A binder for this histone-like protein from Bacillaceae must solve a problem of mixed chemistry. The site is helical, and its nonpolar side chains lie among charged ones, so covering the oily surface means also accommodating the polar groups beside it. The starting design is a 64-residue minibinder with three helices. Its structures are models, and every effect on binding comes from computation, not experiment.

Target sequence: MSEEETEFRPETTESEVDDNEELRLTRKATMTRFIKSFSKNENTRITSEAKEVLMGQLEQLTIILFRRAEELSREAQRLTIYPDDLEKAYEELMKPHVFIEEMVDKLDAQKLELREIARKSVLRHMED

Starting binder: NDLPFTDEEVKEVFKEFPKEYLESTLKPNIESTEKIMKKNGLGEDSPIGNTLSILKRLYKIYTQ

Folding the sequences together gives this model.
Amino acid sequence: MSEEETEFRPETTESEVDDNEELRLTRKATMTRFIKSFSKNENTRITSEAKEVLMGQLEQLTIILFRRAEELSREAQRLTIYPDDLEKAYEELMKPHVFIEEMVDKLDAQKLELREIARKSVLRHMED
Amino acid sequence: NDLPFTDEEVKEVFKEFPKEYLESTLKPNIESTEKIMKKNGLGEDSPIGNTLSILKRLYKIYTQ
């Protein structure tokens, strides 16, 4: 096995693909039916441009998670990706964001505490 | 409005975490984020690039 990353595509020569030749995660209609089944508002609409944005985001996330899960399987001396590899890849992707959110929450809590102290002090003086 | 944080504010918040947690989180998160960006061709203007910038600032403060 030459390496972990893939070189499936003999790249480039098909750049003027039509819609039928482009590899996409799913069809827009299928994606739309799926996400609407979870909507709490039956009147929610999504534009064609927004569907394309969502598709691209899902495709990018899928590629990021797959490549990392594949690396994890290779590190474990396996050619098969198990669910745990994908769960770990997802956790690794999200961990920096979770940490930053923790930092922001603590910083905001400090600011809120100071503002409440100041507010209570101002209110006591205004009551005289 | 979200006030900008200062290095001193960040240093005070760092005291609320175990030192071992910060050391096992800051640098490894930077390294993993850099790998994701490199393998997927993501630039500094991407949302992940913004995350990396923030992590690097936090790490710089931590190592002062």

All substitutions are in the binder. Each variant is compared with the parent sequence, meaning the best design up to that point.

## Variant 1: positions 4, 9 and 26

In Pro4→Arg/Glu9→Leu/Leu26→Asp, the proline and glutamate only graze the target near Lys111, while the leucine, on helix 2, rests against target Phe99. Once these substitutions are in the sequence, predicted affinity is much lower. No reliable pose emerges. Placing a carboxylate against an aromatic ring is a plausible cause, though not an isolated one.

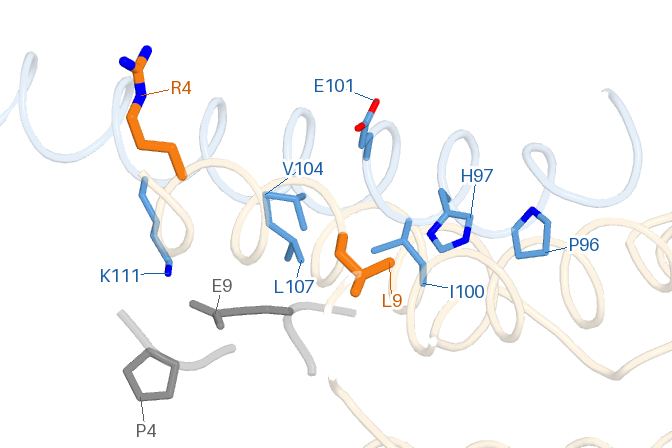
Glu9→Leu and Pro4→Arg, overlaid on the earlier pose near target Leu107 and Lys111, with old side chains gray, new ones orange and target residues blue. In every panel, a dashed line is a polar contact in that particular model; the discussion ignores those that don't recur across predictions.

## Variant 2: positions 4 and 5

Pro4→Asp/Phe5→Tyr alters the N-terminal loop, where the proline skims target Lys111 and the phenylalanine contacts target Leu107. With this pair, the binder is predicted to bind more avidly, and the variant becomes the parent. Tyr5 keeps Leu107, adds Lys111 and hydrogen-bonds to target Asp108. A ring bearing a hydroxyl seems suited to this polar border, although Asp4, still barely in contact, may contribute.

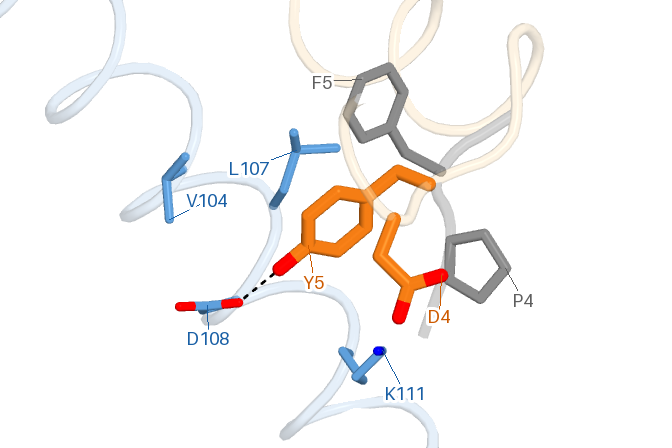
Phe5→Tyr and Pro4→Asp beside target Leu107, Asp108 and Lys111.

## Variant 3: positions 5, 13, 54 and 55

Tyr5→Leu/Val13→Ile/Ile54→Val/Leu55→Phe changes the new tyrosine, a helix 1 valine touching target Met103, Lys106 and Leu107, and two helix 3 residues on target Ile100. The variant engages the target far less strongly than the parent in the model. Phe55 reaches additional residues, but Leu5 retains only Leu107, Ile13 loses Lys106, and binder Glu16 loses its salt bridge to that lysine. These losses may outweigh the added packing.

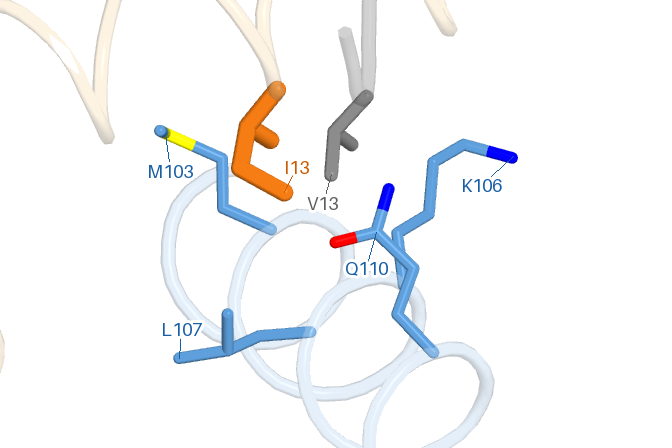
Val13→Ile beside target Met103, Lys106 and Leu107.

## Variant 4: positions 9 and 25

Glu9→Trp/Thr25→Phe replaces a glutamate that brushes target Leu107 and Gln110, and a threonine against target Phe99. The pair, compared with the parent, is predicted to reduce affinity sharply. The complex cannot be modelled with confidence; perhaps one of the large rings lacks room.

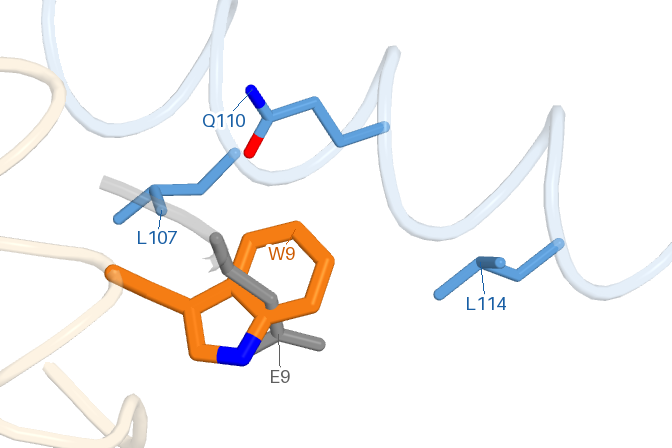
Glu9→Trp near target Leu107, Gln110 and Leu114.

## Variant 5: positions 17, 33 and 36

In Phe17→Tyr/Thr33→Tyr/Ile36→Leu, the loop phenylalanine spans target Phe99, Glu102, Met103 and Lys106. On helix 2, the threonine grazes target Pro96 and the isoleucine meets target Leu93. Against the target, this form is predicted to perform on a par with the parent, which is retained. Tyr33 hydrogen-bonds to target His97 and the Leu93 backbone, and Leu36 shifts to target Ile64. Tyr17 loses Glu102 and binder Leu58 loses Met103, so gains and losses may cancel.

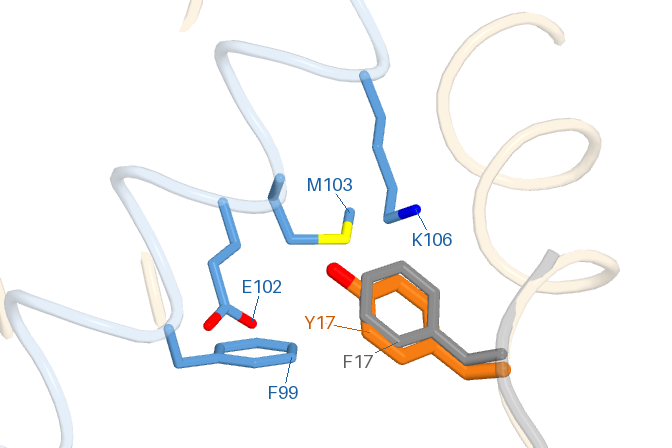
Phe17→Tyr among target Phe99, Glu102, Met103 and Lys106.

## Variant 6: positions 17, 47 and 51

Phe17→Tyr/Pro47→Phe/Thr51→Asp combines the same loop substitution with two in helix 3, where the proline has no lasting contact and the threonine touches target Ile100 and hydrogen-bonds to His97. Once these are in place, expected affinity is essentially unchanged, and the parent stays. Tyr17 keeps all four partners and Phe47 reaches target Leu61. Asp51 retains its packing without the hydrogen bond, possibly offsetting that gain.

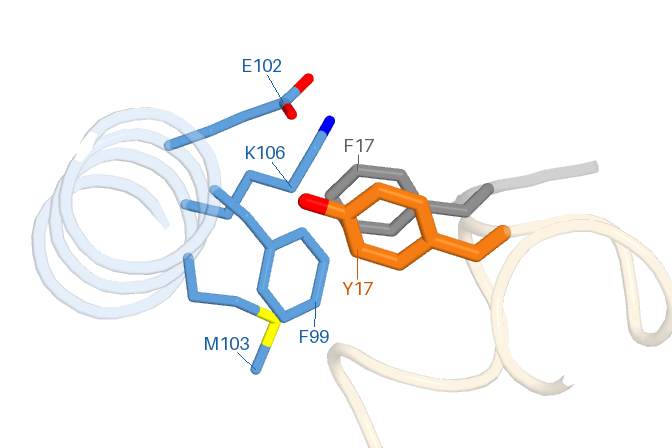
Phe17→Tyr with target Phe99, Glu102, Met103 and Lys106.

## Variant 7: positions 33 and 58

Thr33→Tyr/Leu58→Met replaces the threonine near target Pro96 and a helix 3 leucine on target Met103. With both, the binder is expected to bind much as before, so neither is adopted. Met58 preserves its contact and Tyr33 forms both hydrogen bonds again, while binder Asn29 loses target Lys95. New hydrogen bonds may do little more than repay the cost of displacing water.

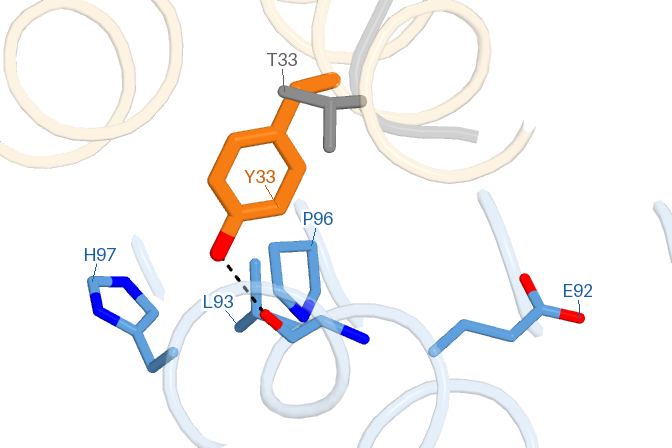
Thr33→Tyr beside target Leu93, Pro96 and His97.

## Variant 8: positions 26 and 40

Leu26→Tyr/Asn40→Val changes the leucine on target Phe99 and a helix 2 asparagine that touches target Ile64 and hydrogen-bonds to Arg67. This variant is computed to engage the target much less strongly than the parent. It yields no dependable pose. Tyrosine may be too large or polar for the leucine's place, and valine cannot supply the asparagine's hydrogen bond.

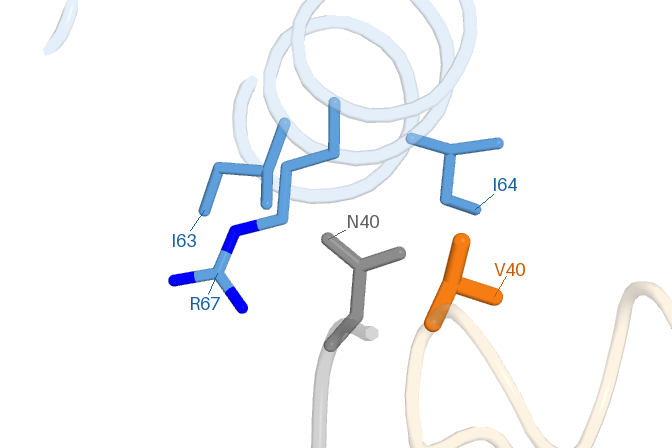
Asn40→Val near target Ile63, Ile64 and Arg67.

## Variant 9: positions 13 and 22

Val13→Glu/Leu22→Phe replaces the valine over target Met103, Lys106 and Leu107, and a helix 2 leucine on target Phe99. Compared with the parent, it is predicted to reduce affinity greatly. Glu13 loses Met103, Phe22 finds no stable partner, and the salt bridge from binder Glu16 disappears. Both positions appear to prefer their original aliphatic shapes.

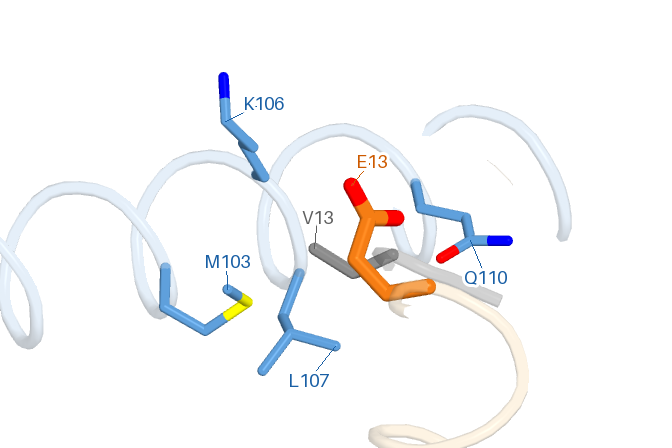
Val13→Glu beside target Met103, Lys106 and Leu107.

## Variant 10: positions 17, 31, 40 and 51

Phe17→Tyr/Glu31→Ala/Asn40→His/Thr51→Ser alters a noncontacting glutamate and three residues that touch, among others, target Phe99, Arg67 and His97, respectively. Against the target, this form performs far worse than the parent in the prediction. Tyr17 keeps only Met103 and Lys106, His40 touches Ile64 without bonding to Arg67, and Ser51 scarcely reaches Ile100. Since Tyr17 was tolerated earlier, the combined loss of contacts is a likelier cause than that residue alone.

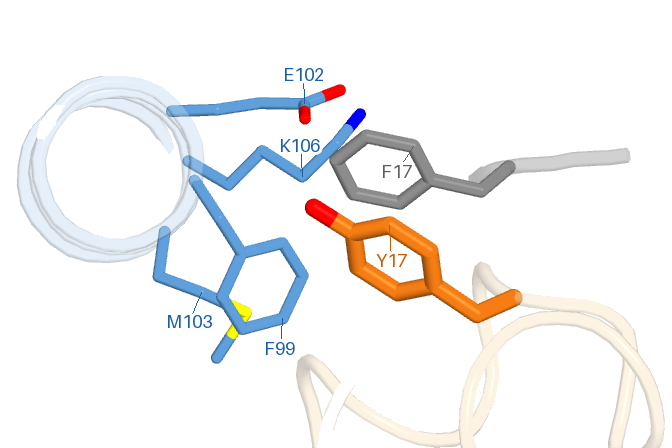
Phe17→Tyr near target Phe99, Glu102, Met103 and Lys106.

## Variant 11: positions 5, 36, 39 and 48

Tyr5→Phe/Ile36→Leu/Lys39→Tyr/Ile48→Leu changes the tyrosine bonded to target Asp108, two isoleucines near target Leu93, and a helix 2 lysine paired with target Glu71. Once all four are present, predicted affinity is lower. Both leucines contact Leu93 and Tyr39 lies against target Arg67, but the salt bridge is gone. Phe5 loses Asp108 and Lys111, consistent with a useful role for the hydroxyl.

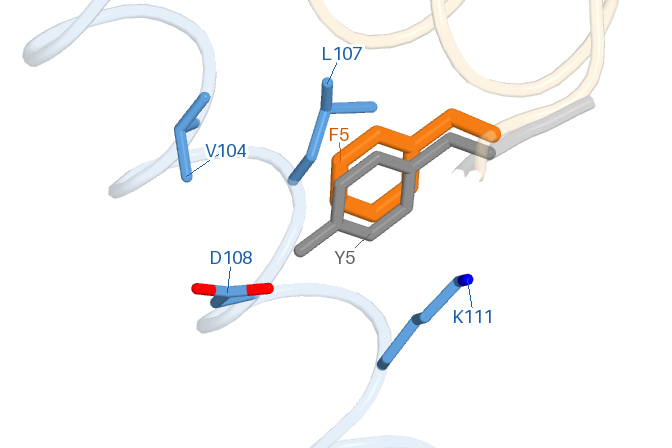
Tyr5→Phe beside target Leu107, Asp108 and Lys111.

## Variant 12: positions 5, 21 and 40

Tyr5→Met/Tyr21→Trp/Asn40→Asp replaces residues that hydrogen-bond to target Asp108, Glu102 and Arg67, respectively; Tyr21, on helix 2, also contacts target Phe99. With this set, the binder is predicted to bind far less avidly. Its placement is uncertain, so the contacts cannot supply a reason, although removing two bonding hydroxyls could be costly.

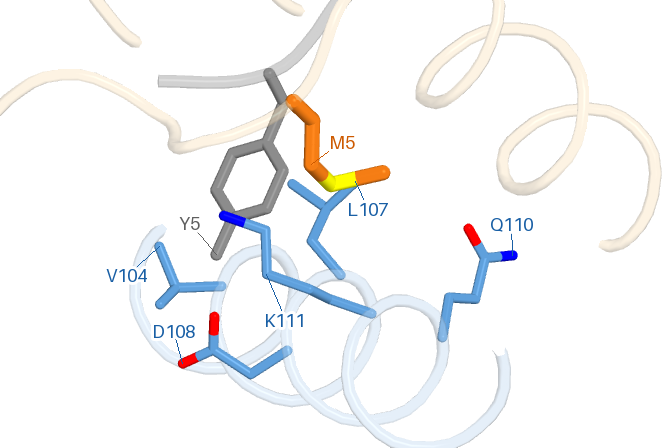
Tyr5→Met, overlaid on the earlier pose, near target Leu107, Asp108 and Lys111.

## Variant 13: positions 21 and 22

Tyr21→Ile/Leu22→Gln changes two neighbours that both lean on target Phe99. The modelled variant engages the target far less strongly than the parent. Neither replacement maintains a contact, which suggests that this exposed ring needs nonpolar partners with sufficient reach.

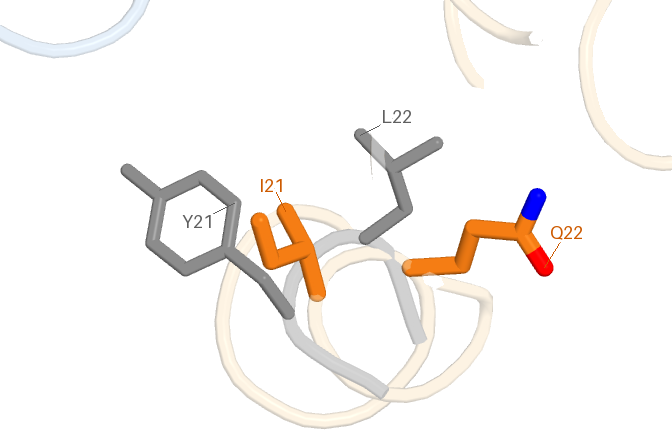
Tyr21→Ile and Leu22→Gln, with the old binder overlaid on the new pose and no target residue near enough to draw.

## Variant 14: positions 29, 33 and 39

Asn29→Tyr/Thr33→Tyr/Lys39→Glu runs along helix 2, where the asparagine touches target Lys95 and Pro96, the threonine grazes Pro96, and the lysine pairs with target Glu71. The set, compared with the parent, is predicted to enhance affinity, and all three substitutions carry forward. Tyr29 extends to target Phe99, while Tyr33 bonds to target His97 and the Leu93 backbone. Because Tyr33 brought no net gain in earlier combinations, the two rings may cooperate around Pro96. Glu39 puts like charge beside Glu71, so its contacts do not explain the gain.

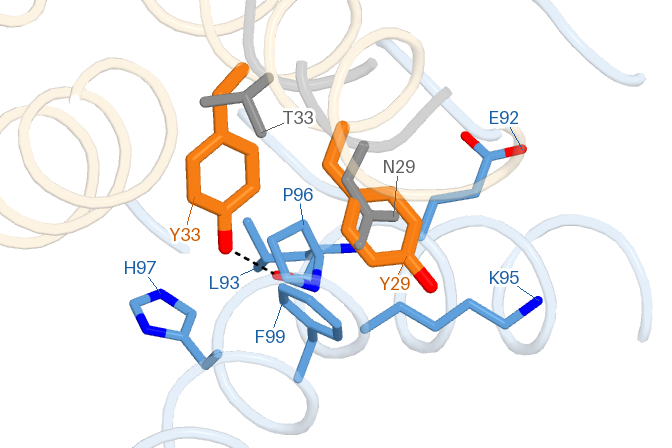
Asn29→Tyr and Thr33→Tyr around target Leu93, Lys95, Pro96, His97 and Phe99.

## Variant 15: positions 39 and 42

Glu39→Trp/Leu42→Val replaces the glutamate near target Glu71 and a loop leucine on target Gln60. Against the target, this form is expected to perform worse than the parent. Trp39 removes the like-charge pairing and covers target Arg67 and Glu71, but the shorter Val42 barely reaches Gln60. Lost packing, or the shielding of charges from water, may be responsible.

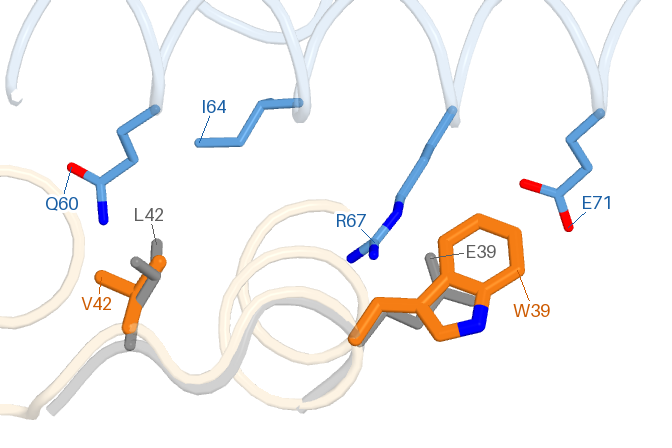
Glu39→Trp and Leu42→Val near target Gln60, Ile64, Arg67 and Glu71.

## Variant 16: positions 10, 21, 22 and 29

Val10→Gln/Tyr21→Trp/Leu22→Val/Tyr29→Phe changes a valine lightly touching target Met103 and Leu107, and three residues on target Phe99. Once they are introduced, computed affinity is much lower. No convincing pose is found; reshaping so much of the surface around Phe99 may spoil the fit.

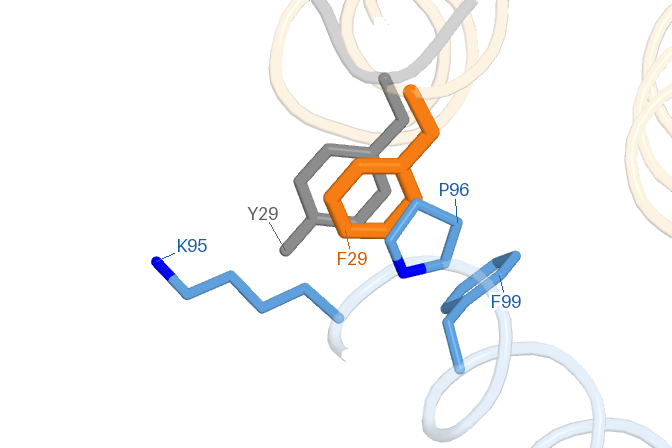
Tyr29→Phe beside target Lys95, Pro96 and Phe99.

## Variant 17: positions 16, 40, 51 and 61

Glu16→Gln/Asn40→His/Thr51→Asp/Ile61→Val replaces the salt-bridge partner of target Lys106, the residues hydrogen-bonded to target Arg67 and His97, and a noncontacting helix 3 isoleucine. With these, the binder is expected to bind more avidly, and this becomes the parent. His40 spreads over target Ile63, Ile64 and Arg67, and Asp51 bonds to His97 while touching Ile100. Gln16 gives up the salt bridge, and Val61 makes no steady contact. Broader packing may explain the gain, but His40 and Asp51 each appeared earlier in variants that did not improve, so context probably matters.

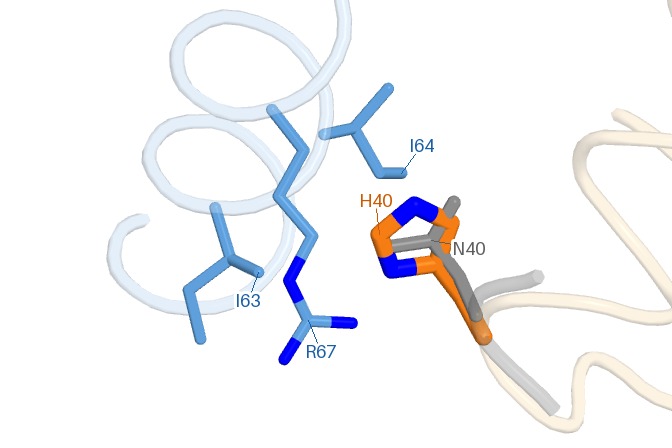
Asn40→His beside target Ile63, Ile64 and Arg67.

## Variant 18: positions 3, 26, 42 and 54

Leu3→Val/Leu26→Lys/Leu42→Pro/Ile54→Phe changes a leucine grazing target Val104 and Leu107, and residues resting on target Phe99, Gln60 and Ile100, respectively. The variant is predicted to engage the target much less strongly than the parent. No trustworthy pose results, as with every replacement of Leu26. That position may need a nonpolar side chain of modest size, although it is never changed alone.

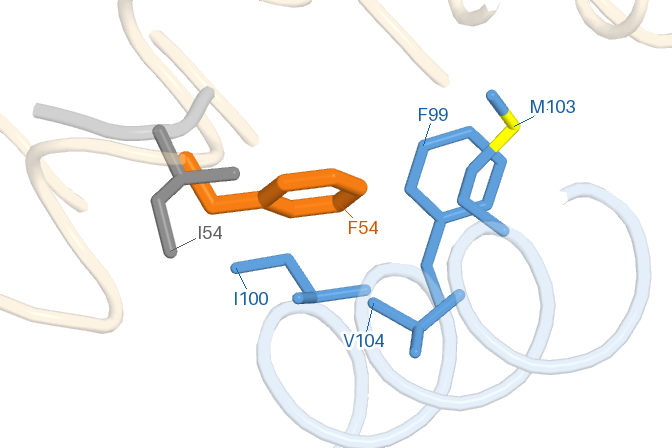
Ile54→Phe, overlaid on the earlier pose, near target Phe99, Ile100, Met103 and Val104.

## What the target asks of a binder

Variant 17 is the best design overall, with a confidently modelled interface and predicted binding far better than that of the start. It carries Pro4→Asp/Phe5→Tyr/Glu16→Gln/Asn29→Tyr/Thr33→Tyr/Lys39→Glu/Asn40→His/Thr51→Asp/Ile61→Val.

Final binder: NDLDYTDEEVKEVFKQFPKEYLESTLKPYIESYEKIMKEHGLGEDSPIGNDLSILKRLYKVYTQ

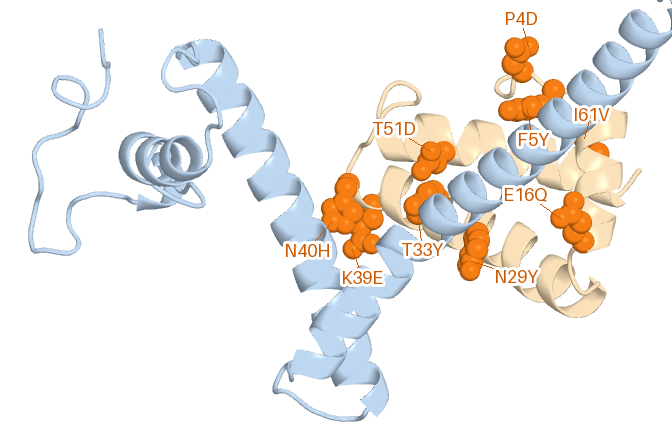
The final complex, with the target pale blue, the binder pale orange and side chains that differ from the start as orange spheres.

The predictions favor close nonpolar cover of target Phe99, Ile100, Met103 and Leu107. In the binder, that means aromatic rings at 17 and 21, phenylalanine at 14, valine at 13, and aliphatic side chains at 22, 26, 54, 55 and 58, the last apparently tolerating methionine.

Around this core, they favor side chains that combine packing with polarity: binder Tyr5 at target Asp108 and Lys111, Tyr29 and Tyr33 around target Pro96, His40 over target Ile64, and Asp51 at target His97. These preferences are inferred from combinations, since no substitution is tested alone.

The predictions disfavor charge at binder positions 13 and 26, extra bulk at 22, 25 and 26, and loss of the tyrosines at 5 and 21. The starting salt bridges from positions 16 and 39 appear dispensable, and are a lower priority than the fit around target Phe99 and Met103.